The binder covered a mixed surface on its target, a DUF7226 domain-containing protein: several helices, the strands beside them and the connecting loops, with hydrophobic side chains scattered among charged ones. The binder, a helical minibinder of 94 residues, met this surface with its first two helices and the loop between them. All structures and binding effects here were computed, not measured.

Target sequence: MDTSDFLQADDIYKVILVPSAVDKGFKTDDEIEKFIGVDSAGRQGRYYRLAAEKFGLVFNENNLSTLTVEGQNFVALEDNSSKINFIANIMHRTELFSQAIKYLGGANPKPSLTDLKDWFVQRYPGSENTAERRFSTFEKYLRATRFI

Starting binder: SSSSEEAELEAELERLREELLSKQQRVLERVARAREREAEANGEDVDDEDSPGARRVRRKYAPERKAMRKAAAEYKKAGVRGRIRVVRALKRAL

Predicted complex (target, then binder):
Amino acid sequence: MDTSDFLQADDIYKVILVPSAVDKGFKTDDEIEKFIGVDSAGRQGRYYRLAAEKFGLVFNENNLSTLTVEGQNFVALEDNSSKINFIANIMHRTELFSQAIKYLGGANPKPSLTDLKDWFVQRYPGSENTAERRFSTFEKYLRATRFI
Amino acid sequence: SSSSEEAELEAELERLREELLSKQQRVLERVARAREREAEANGEDVDDEDSPGARRVRRKYAPERKAMRKAAAEYKKAGVRGRIRVVRALKRAL
């Protein structure tokens, strides 16, 4: 797996706002950043858009994001619980998350958080220090979707 | 009845969307890997969307992106039968 498979957007509840931002006409990374309520001169807007794009909810061309078919179905959901469940279903179909979910469900005894961190760090192609920061984000997604 | 037929169409659409999601995720993963390989091979910043490598990857996967944009626009306007047709067409294109 490449570093592009590892998400940097820490707050899944802001990730779920990205398709809504795009639906309302906030389509550049700067506009998305302002809509979702982060202030980083465009850097965080890019990370949150990349996460939404990784989940197949938007796609970006020349700093202009548009909704996919699934992005349109996503924004039609009425509450955050339904949107989180939608992302959980997508996670079963992404390489990194599906491997982690399989690991968590297939091991006996059930892996500890330390075991999961070690599992993750072994797969991260960069430095161990960077891997630990990326694991923090990864763990938040798994907790929000209740896989852990 | 009409109500029962609509329920069957909604169930078929749901099934097709699950299949589309799997195909779409595989395409998105191929794009990401191609981008990373281009960046590494050419000493490019993977986040630089204007690099030659980024442009080559966009061109390579332009048909898939065009199909996804067209499908999204048509899906928004369509009823359930139209949505089934759109999803089937996009699945074939991906």

Each step mutated the working design, the best binder up to that point.

## Step 1: Ala32

Isoleucine in place of Ala32 was predicted to leave the binder holding the target far less tightly. The alanine, on the first helix, had only grazed the target's Ser4, and the variant had no reliable pose. Perhaps a branched side chain did not fit, though so faint a contact explained little. Alanine stayed.

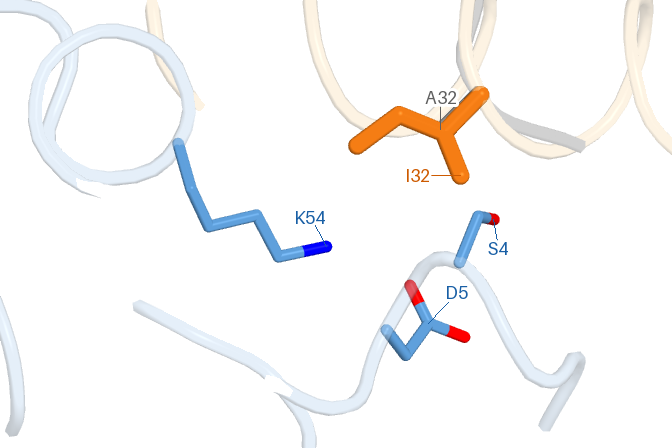
Isoleucine in place of Ala32, overlaid on the earlier pose near target Ser4, Asp5 and Lys54, with the old side chain gray, the new one orange and target residues blue. Only one of the repeated predictions is pictured each time, with dashes for its possible hydrogen bonds; the text goes by what most predictions agree on, which may be fewer bonds.

## Step 2: Arg65

Bearing histidine in place of Arg65, the binder was predicted to bind more strongly. On the second helix, arginine had hardly reached the target's Glu61, whereas histidine rested against both Glu61 and Phe59. A compact ring plausibly suited that strand better than a long, flexible chain. Binder Leu28 also gained contact with Phe59, although some contacts with target Arg93 and Arg46 were lost. Histidine joined the working design.

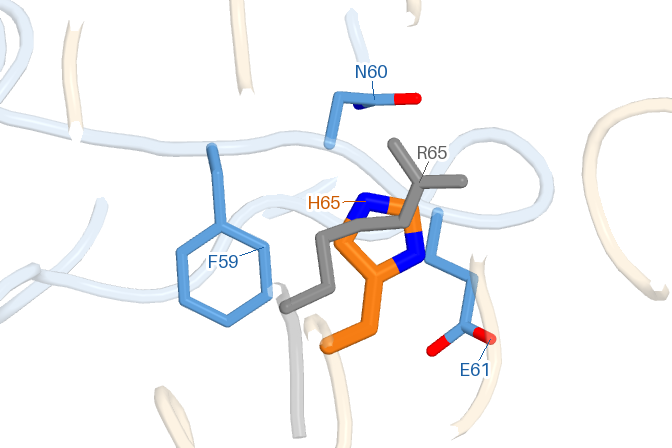
Histidine in place of Arg65, with target Phe59, Asn60 and Glu61.

## Step 3: Arg17

In simulations, the variant with methionine in place of Arg17 was predicted to bind less favorably than the working design. Arginine, on the first helix, had formed a salt bridge with the target's Glu70 and leaned on Asn73. Methionine touched target Val69 and Glu70 but had no charge to offer, which likely explained the loss. Arginine was retained.

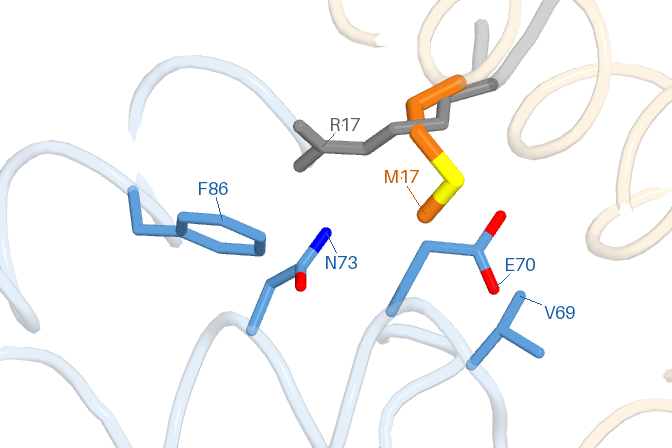
Methionine in place of Arg17, with target Val69, Glu70, Asn73 and Phe86.

## Step 4: Gln25 and Lys76

Aspartate in place of Gln25, with leucine in place of Lys76, left predicted binding far weaker. Glutamine had hydrogen-bonded to the backbone of the target's Lys54, and lysine had lain against target Gln72. No dependable pose emerged. Aspartate was shorter and could not donate a hydrogen bond, but either mutation might have been responsible. Both were dropped.

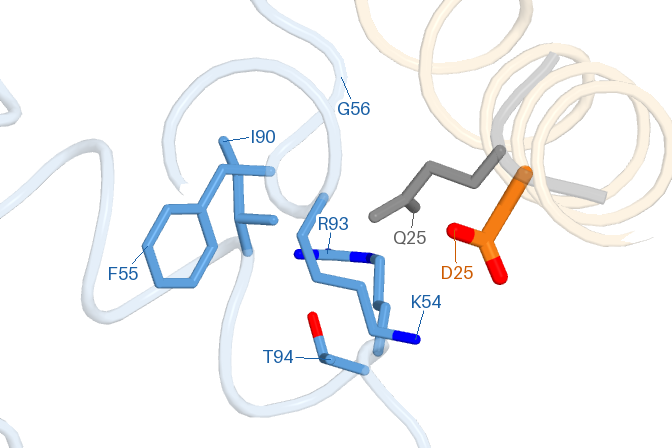
Aspartate in place of Gln25, overlaid on the earlier pose near target Lys54, Phe55, Ile90 and Arg93.

## Step 5: Gln24 and Glu49

With glutamate in place of Gln24 and glutamine in place of Glu49, the binder was expected to bind more strongly. Residue 24 kept its contact with the target's Thr68 but lost a hydrogen bond to the Gly56 backbone. In the binder's loop, Gln49 still lay against target Asn62 and Asn63 and added a hydrogen bond to Asn60. A neutral amide may have suited those asparagines, though neither mutation was tested alone. Both were carried forward.

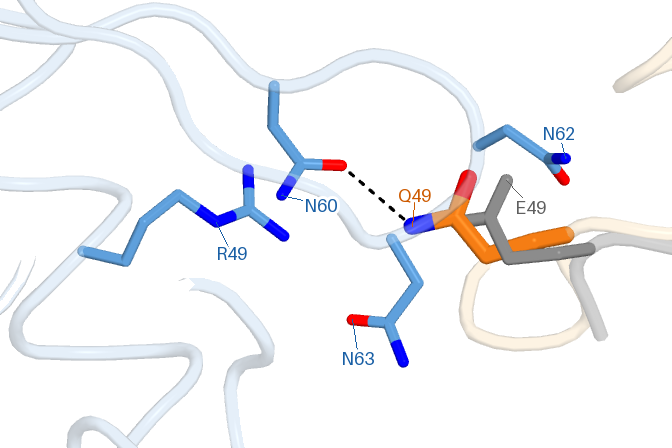
Glutamine in place of Glu49, with target Arg49, Asn60, Asn62 and Asn63.

## Step 6: Glu18 and Arg33

In the modelled complex, glutamine in place of Glu18 and lysine in place of Arg33 gave about the same binding as the working design. Residue 18 traded its salt bridge with the target's Arg93 for a hydrogen bond. Residue 33 lost salt bridges to target Asp5 and Glu95 and settled against Asp2. Those particular ion pairs seemed dispensable, and the working design stood.

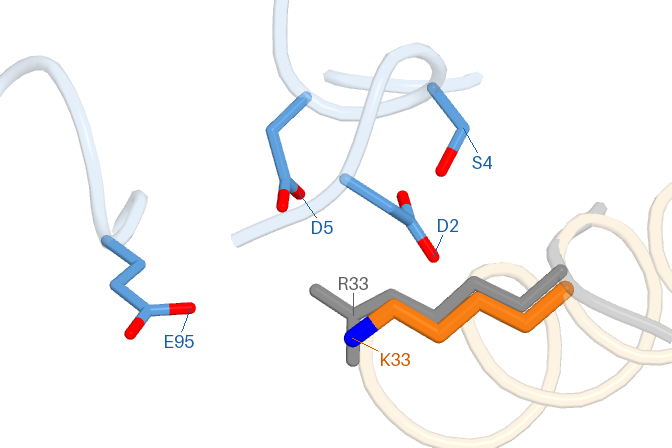
Lysine in place of Arg33, with target Asp2, Ser4, Asp5 and Glu95.

## Step 7: Leu20 and Ala72

Lysine in place of Leu20, together with valine in place of Ala72, was predicted to loosen binding greatly. Leucine had covered the target's Val69, and alanine had sat against Thr68. The variant could not be placed with confidence. A charge beside a hydrophobic residue, or extra bulk in a close fit, could each have done the damage. Neither was kept.

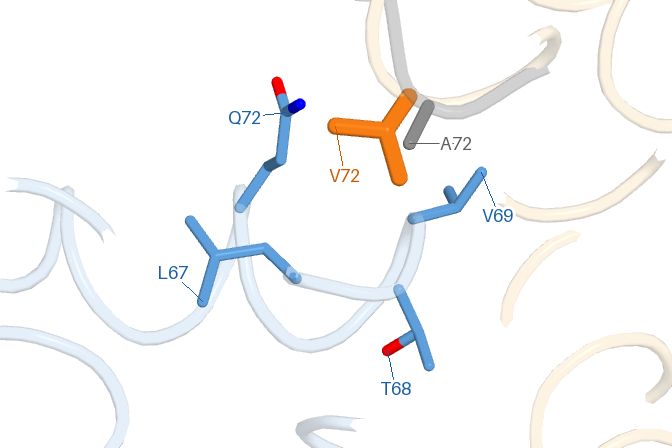
Valine in place of Ala72, overlaid on the earlier pose near target Thr68, Val69 and Gln72.

## Step 8: Leu28

Carrying methionine in place of Leu28, the binder had essentially unchanged predicted affinity. Methionine preserved leucine's packing against the target's Glu53 and Phe59 and also reached Gly56, while binder Lys76 lost a salt bridge to target Asp23. Either hydrophobic side chain apparently filled this first-helix site, so leucine remained.

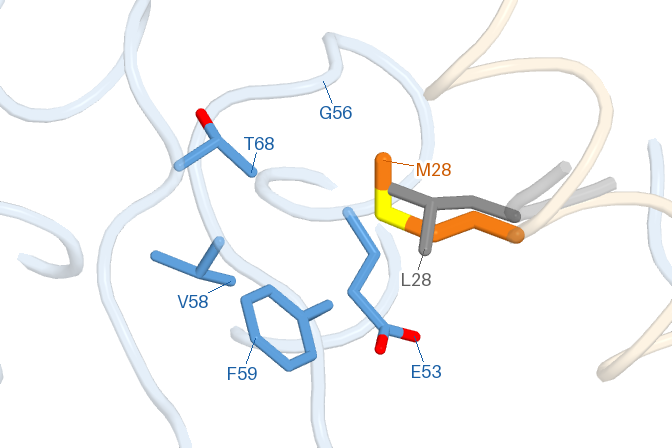
Methionine in place of Leu28, with target Glu53, Gly56 and Phe59.

## Step 9: Glu18

Simulated with the target, the variant with aspartate in place of Glu18 was expected to bind about as favorably as the working design. The shorter acid gave up packing against the target's Arg93 but kept the salt bridge. Together with the earlier glutamine, this suggested a position tolerant of different polar partners for that arginine. Glutamate stayed.

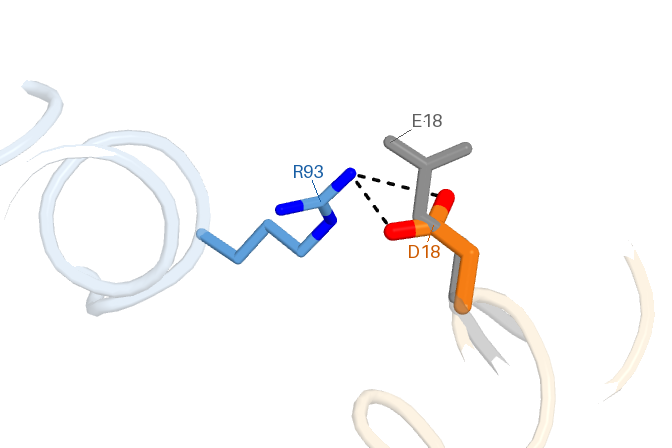
Aspartate in place of Glu18, with target Arg93.

## Step 10: Ala72 and Tyr75

Methionine in place of Ala72 and phenylalanine in place of Tyr75 left the binder with much weaker predicted binding. Alanine had fitted against the target's Thr68, while tyrosine had packed against Val69 and Asn73 and hydrogen-bonded to the latter. No trustworthy pose was found. Crowding at position 72 would also fit the earlier valine result, but the missing tyrosine hydroxyl might have mattered too. The pair was discarded.

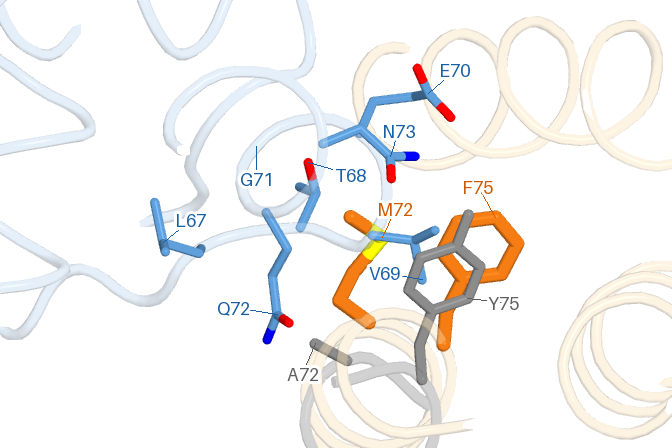
Methionine in place of Ala72 and phenylalanine in place of Tyr75, overlaid on the earlier pose near target Thr68, Val69 and Asn73.

## Step 11: Arg69

Bearing tyrosine in place of Arg69, the binder bound with about the same computed strength. Both side chains reached from the second helix to the target's Phe59 and Thr66, and tyrosine replaced the salt bridge to Glu61 with a hydrogen bond and packing. Positive charge seemed optional here, but with nothing gained, arginine stayed.

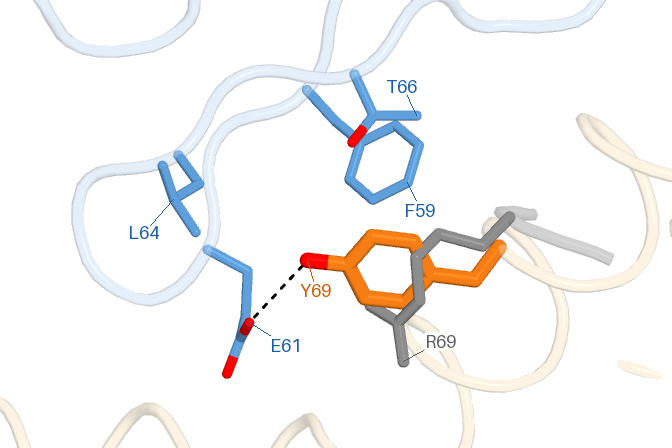
Tyrosine in place of Arg69, with target Phe59, Glu61 and Thr66.

## Step 12: Glu24 and Asp47

In simulations, the variant with tyrosine in place of Glu24 and tryptophan in place of Asp47 was predicted to bind less favorably. Tyrosine kept the contact with the target's Thr68 and added packing and a backbone hydrogen bond at Val69. Tryptophan, in the loop, lay against target Arg46 and Leu50 but forfeited aspartate's salt bridge to Arg46. The new packing may not have repaid that loss, though the two effects could not be separated. Neither mutation was adopted.

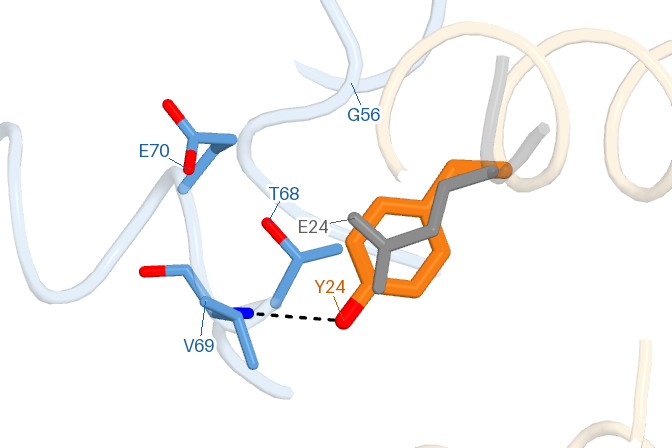
Tyrosine in place of Glu24, with target Gly56, Thr68, Val69 and Glu70.

## Step 13: Glu24 and Met68

Phenylalanine in place of Glu24, with tryptophan in place of Met68, was expected to leave binding far weaker. Glutamate had rested on the target's Thr68 and methionine on Phe59. The model gave no convincing pose, perhaps because one or both rings were too bulky for these neighboring sites. The working design was unchanged.

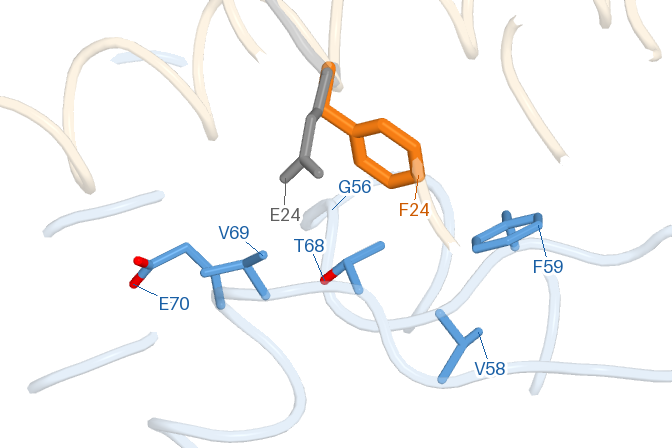
Phenylalanine in place of Glu24, overlaid on the earlier pose near target Gly56, Phe59 and Thr68.

## Step 14: Leu28 and Ala62

With lysine in place of Leu28 and glycine in place of Ala62, the binder was predicted to bind much less strongly. Leucine had packed against the target's Glu53 and Phe59, while alanine had only brushed Glu61. The variant's pose was uncertain. Lysine may have spoiled a hydrophobic site that had accepted methionine, or glycine may have loosened the second helix. Both were set aside.

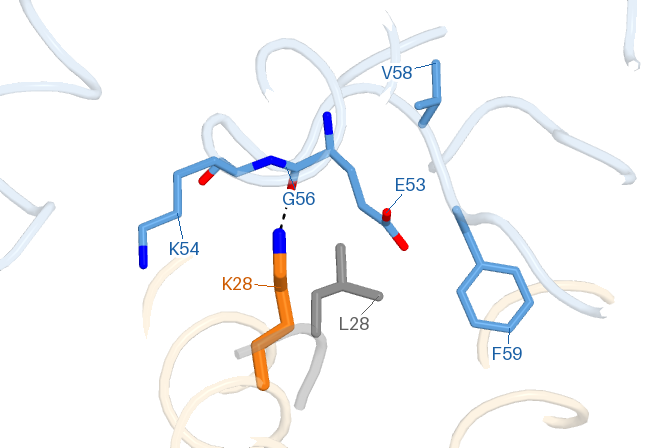
Lysine in place of Leu28, with target Glu53, Gly56 and Phe59.

## Step 15: Arg33 and Leu90

The variant with methionine in place of Arg33 and phenylalanine in place of Leu90 was computed to bind less favorably than the working design. Methionine lost the salt bridges to the target's Asp5 and Glu95 and scarcely met Asp2 and Ser4. On the third helix, leucine's faint touch on target Val69 gave way to no stable contact. Since lysine had been tolerated at 33, positive charge near these acids may have counted, though phenylalanine could also have been the cause. Neither was retained.

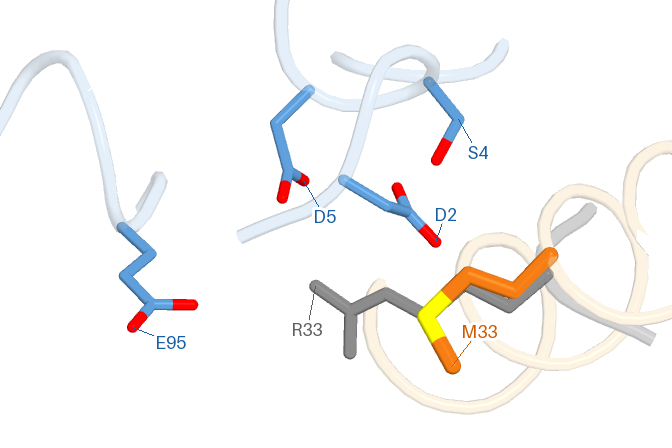
Methionine in place of Arg33, with target Asp2, Ser4, Asp5 and Glu95.

## Step 16: Leu21 and Gln25

Lysine in place of Leu21 and leucine in place of Gln25 left the binder with tighter predicted binding. Lysine kept contact with the target's Glu70 and Ile90, left Gly56, and reached Phe86 and Arg93, despite sharing the arginine's charge. Leucine gave up glutamine's hydrogen bonds to the target's Lys54 backbone and Thr94 but packed against Phe55, Ile90 and Arg93. Binder Glu18, Ser22 and Glu24 also gained hydrogen bonds. Better coverage of the hydrophobic patch was a plausible reason, with the credit belonging to the pair. Both entered the working design.

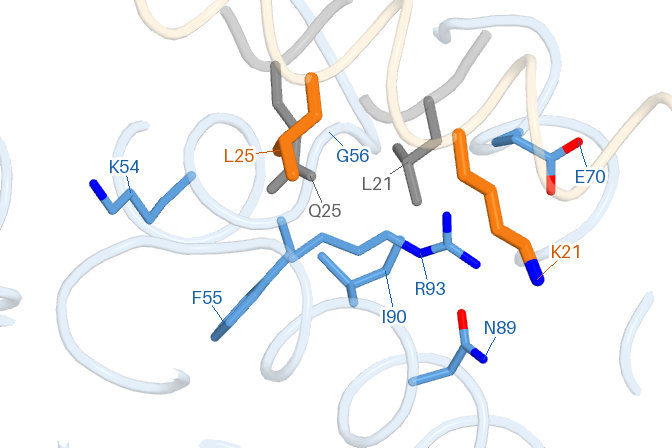
Leucine in place of Gln25 and lysine in place of Leu21, with target Phe55, Glu70, Ile90 and Arg93.

## Step 17: His65

Bearing phenylalanine in place of His65, the binder was predicted to bind about equally well. The new ring lay against the target's Phe59 and Glu61 just as histidine had, suggesting that a flat ring mattered more than its polar atoms. Histidine stayed.

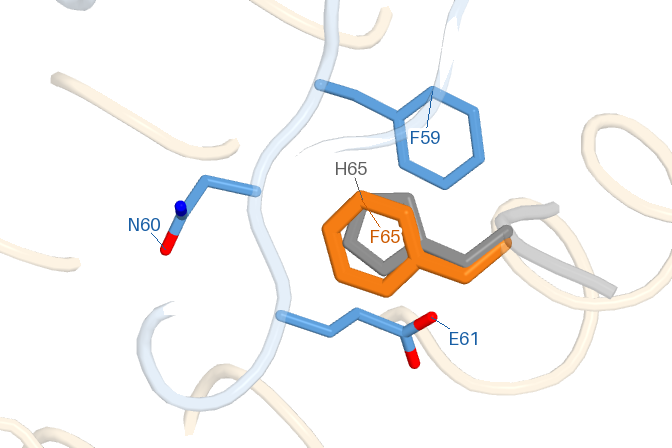
Phenylalanine in place of His65, with target Phe59, Asn60 and Glu61.

## Step 18: Gln49 and Arg69

In simulations, methionine in place of Gln49 and glutamate in place of Arg69 gave predicted binding about as favorable as before. Methionine still met the target's Asn62 and Asn63 but lost the hydrogen bond to Asn60. Glutamate lost the salt bridge to target Glu61 and rested on Thr66. Neither polar link appeared essential, and the working design stood.

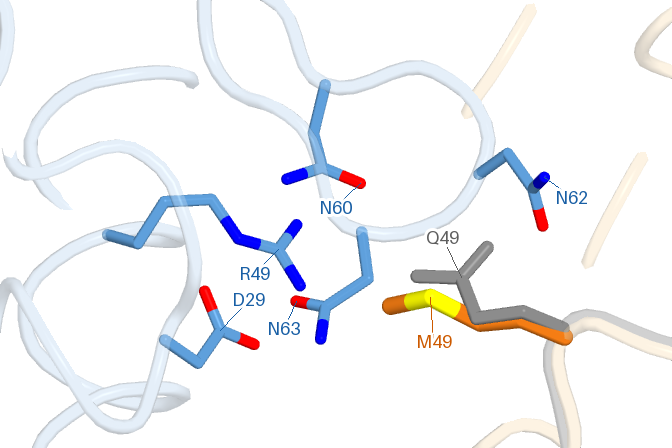
Methionine in place of Gln49, with target Arg49, Asn60, Asn62 and Asn63.

## The design and its target

The best design came from step 16 and carried Lys21, Glu24, Leu25, Gln49 and His65. Its modelled interface was confident, and its predicted binding was far better than the starting binder's.

Final binder: SSSSEEAELEAELERLREELKSKELRVLERVARAREREAEANGEDVDDQDSPGARRVRRKYAPEHKAMRKAAAEYKKAGVRGRIRVVRALKRAL

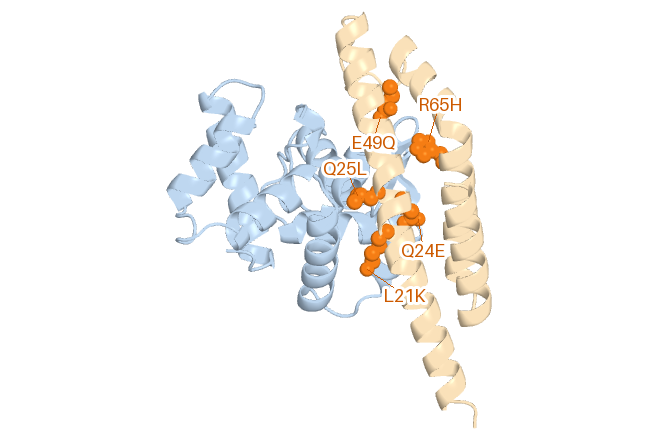
The whole final complex, with the target pale blue, the binder pale orange and side chains that differed from the start as orange spheres.

The predictions favored covering two hydrophobic areas of the target. Around target Phe59, they favored a ring at binder position 65 and leucine or methionine at 28, alongside Met68. Around target Phe55, Phe86 and Ile90, they favored binder Leu25 paired with Lys21.

Among the polar contacts, they favored binder Arg17 opposite target Glu70 and, less certainly, a positive residue at 33 and Asp47 opposite target Arg46. Glu24 and Gln49 helped as a pair, while binder positions 18, 49 and 69 accepted several side chains.

The clearest things to avoid were isoleucine at binder position 32 and methionine at 17. Paired mutations also cautioned against enlarging Ala72, removing the hydroxyl of Tyr75, and placing lysine at 20 or 28, aspartate at 25, or bulky rings at 24 or 68.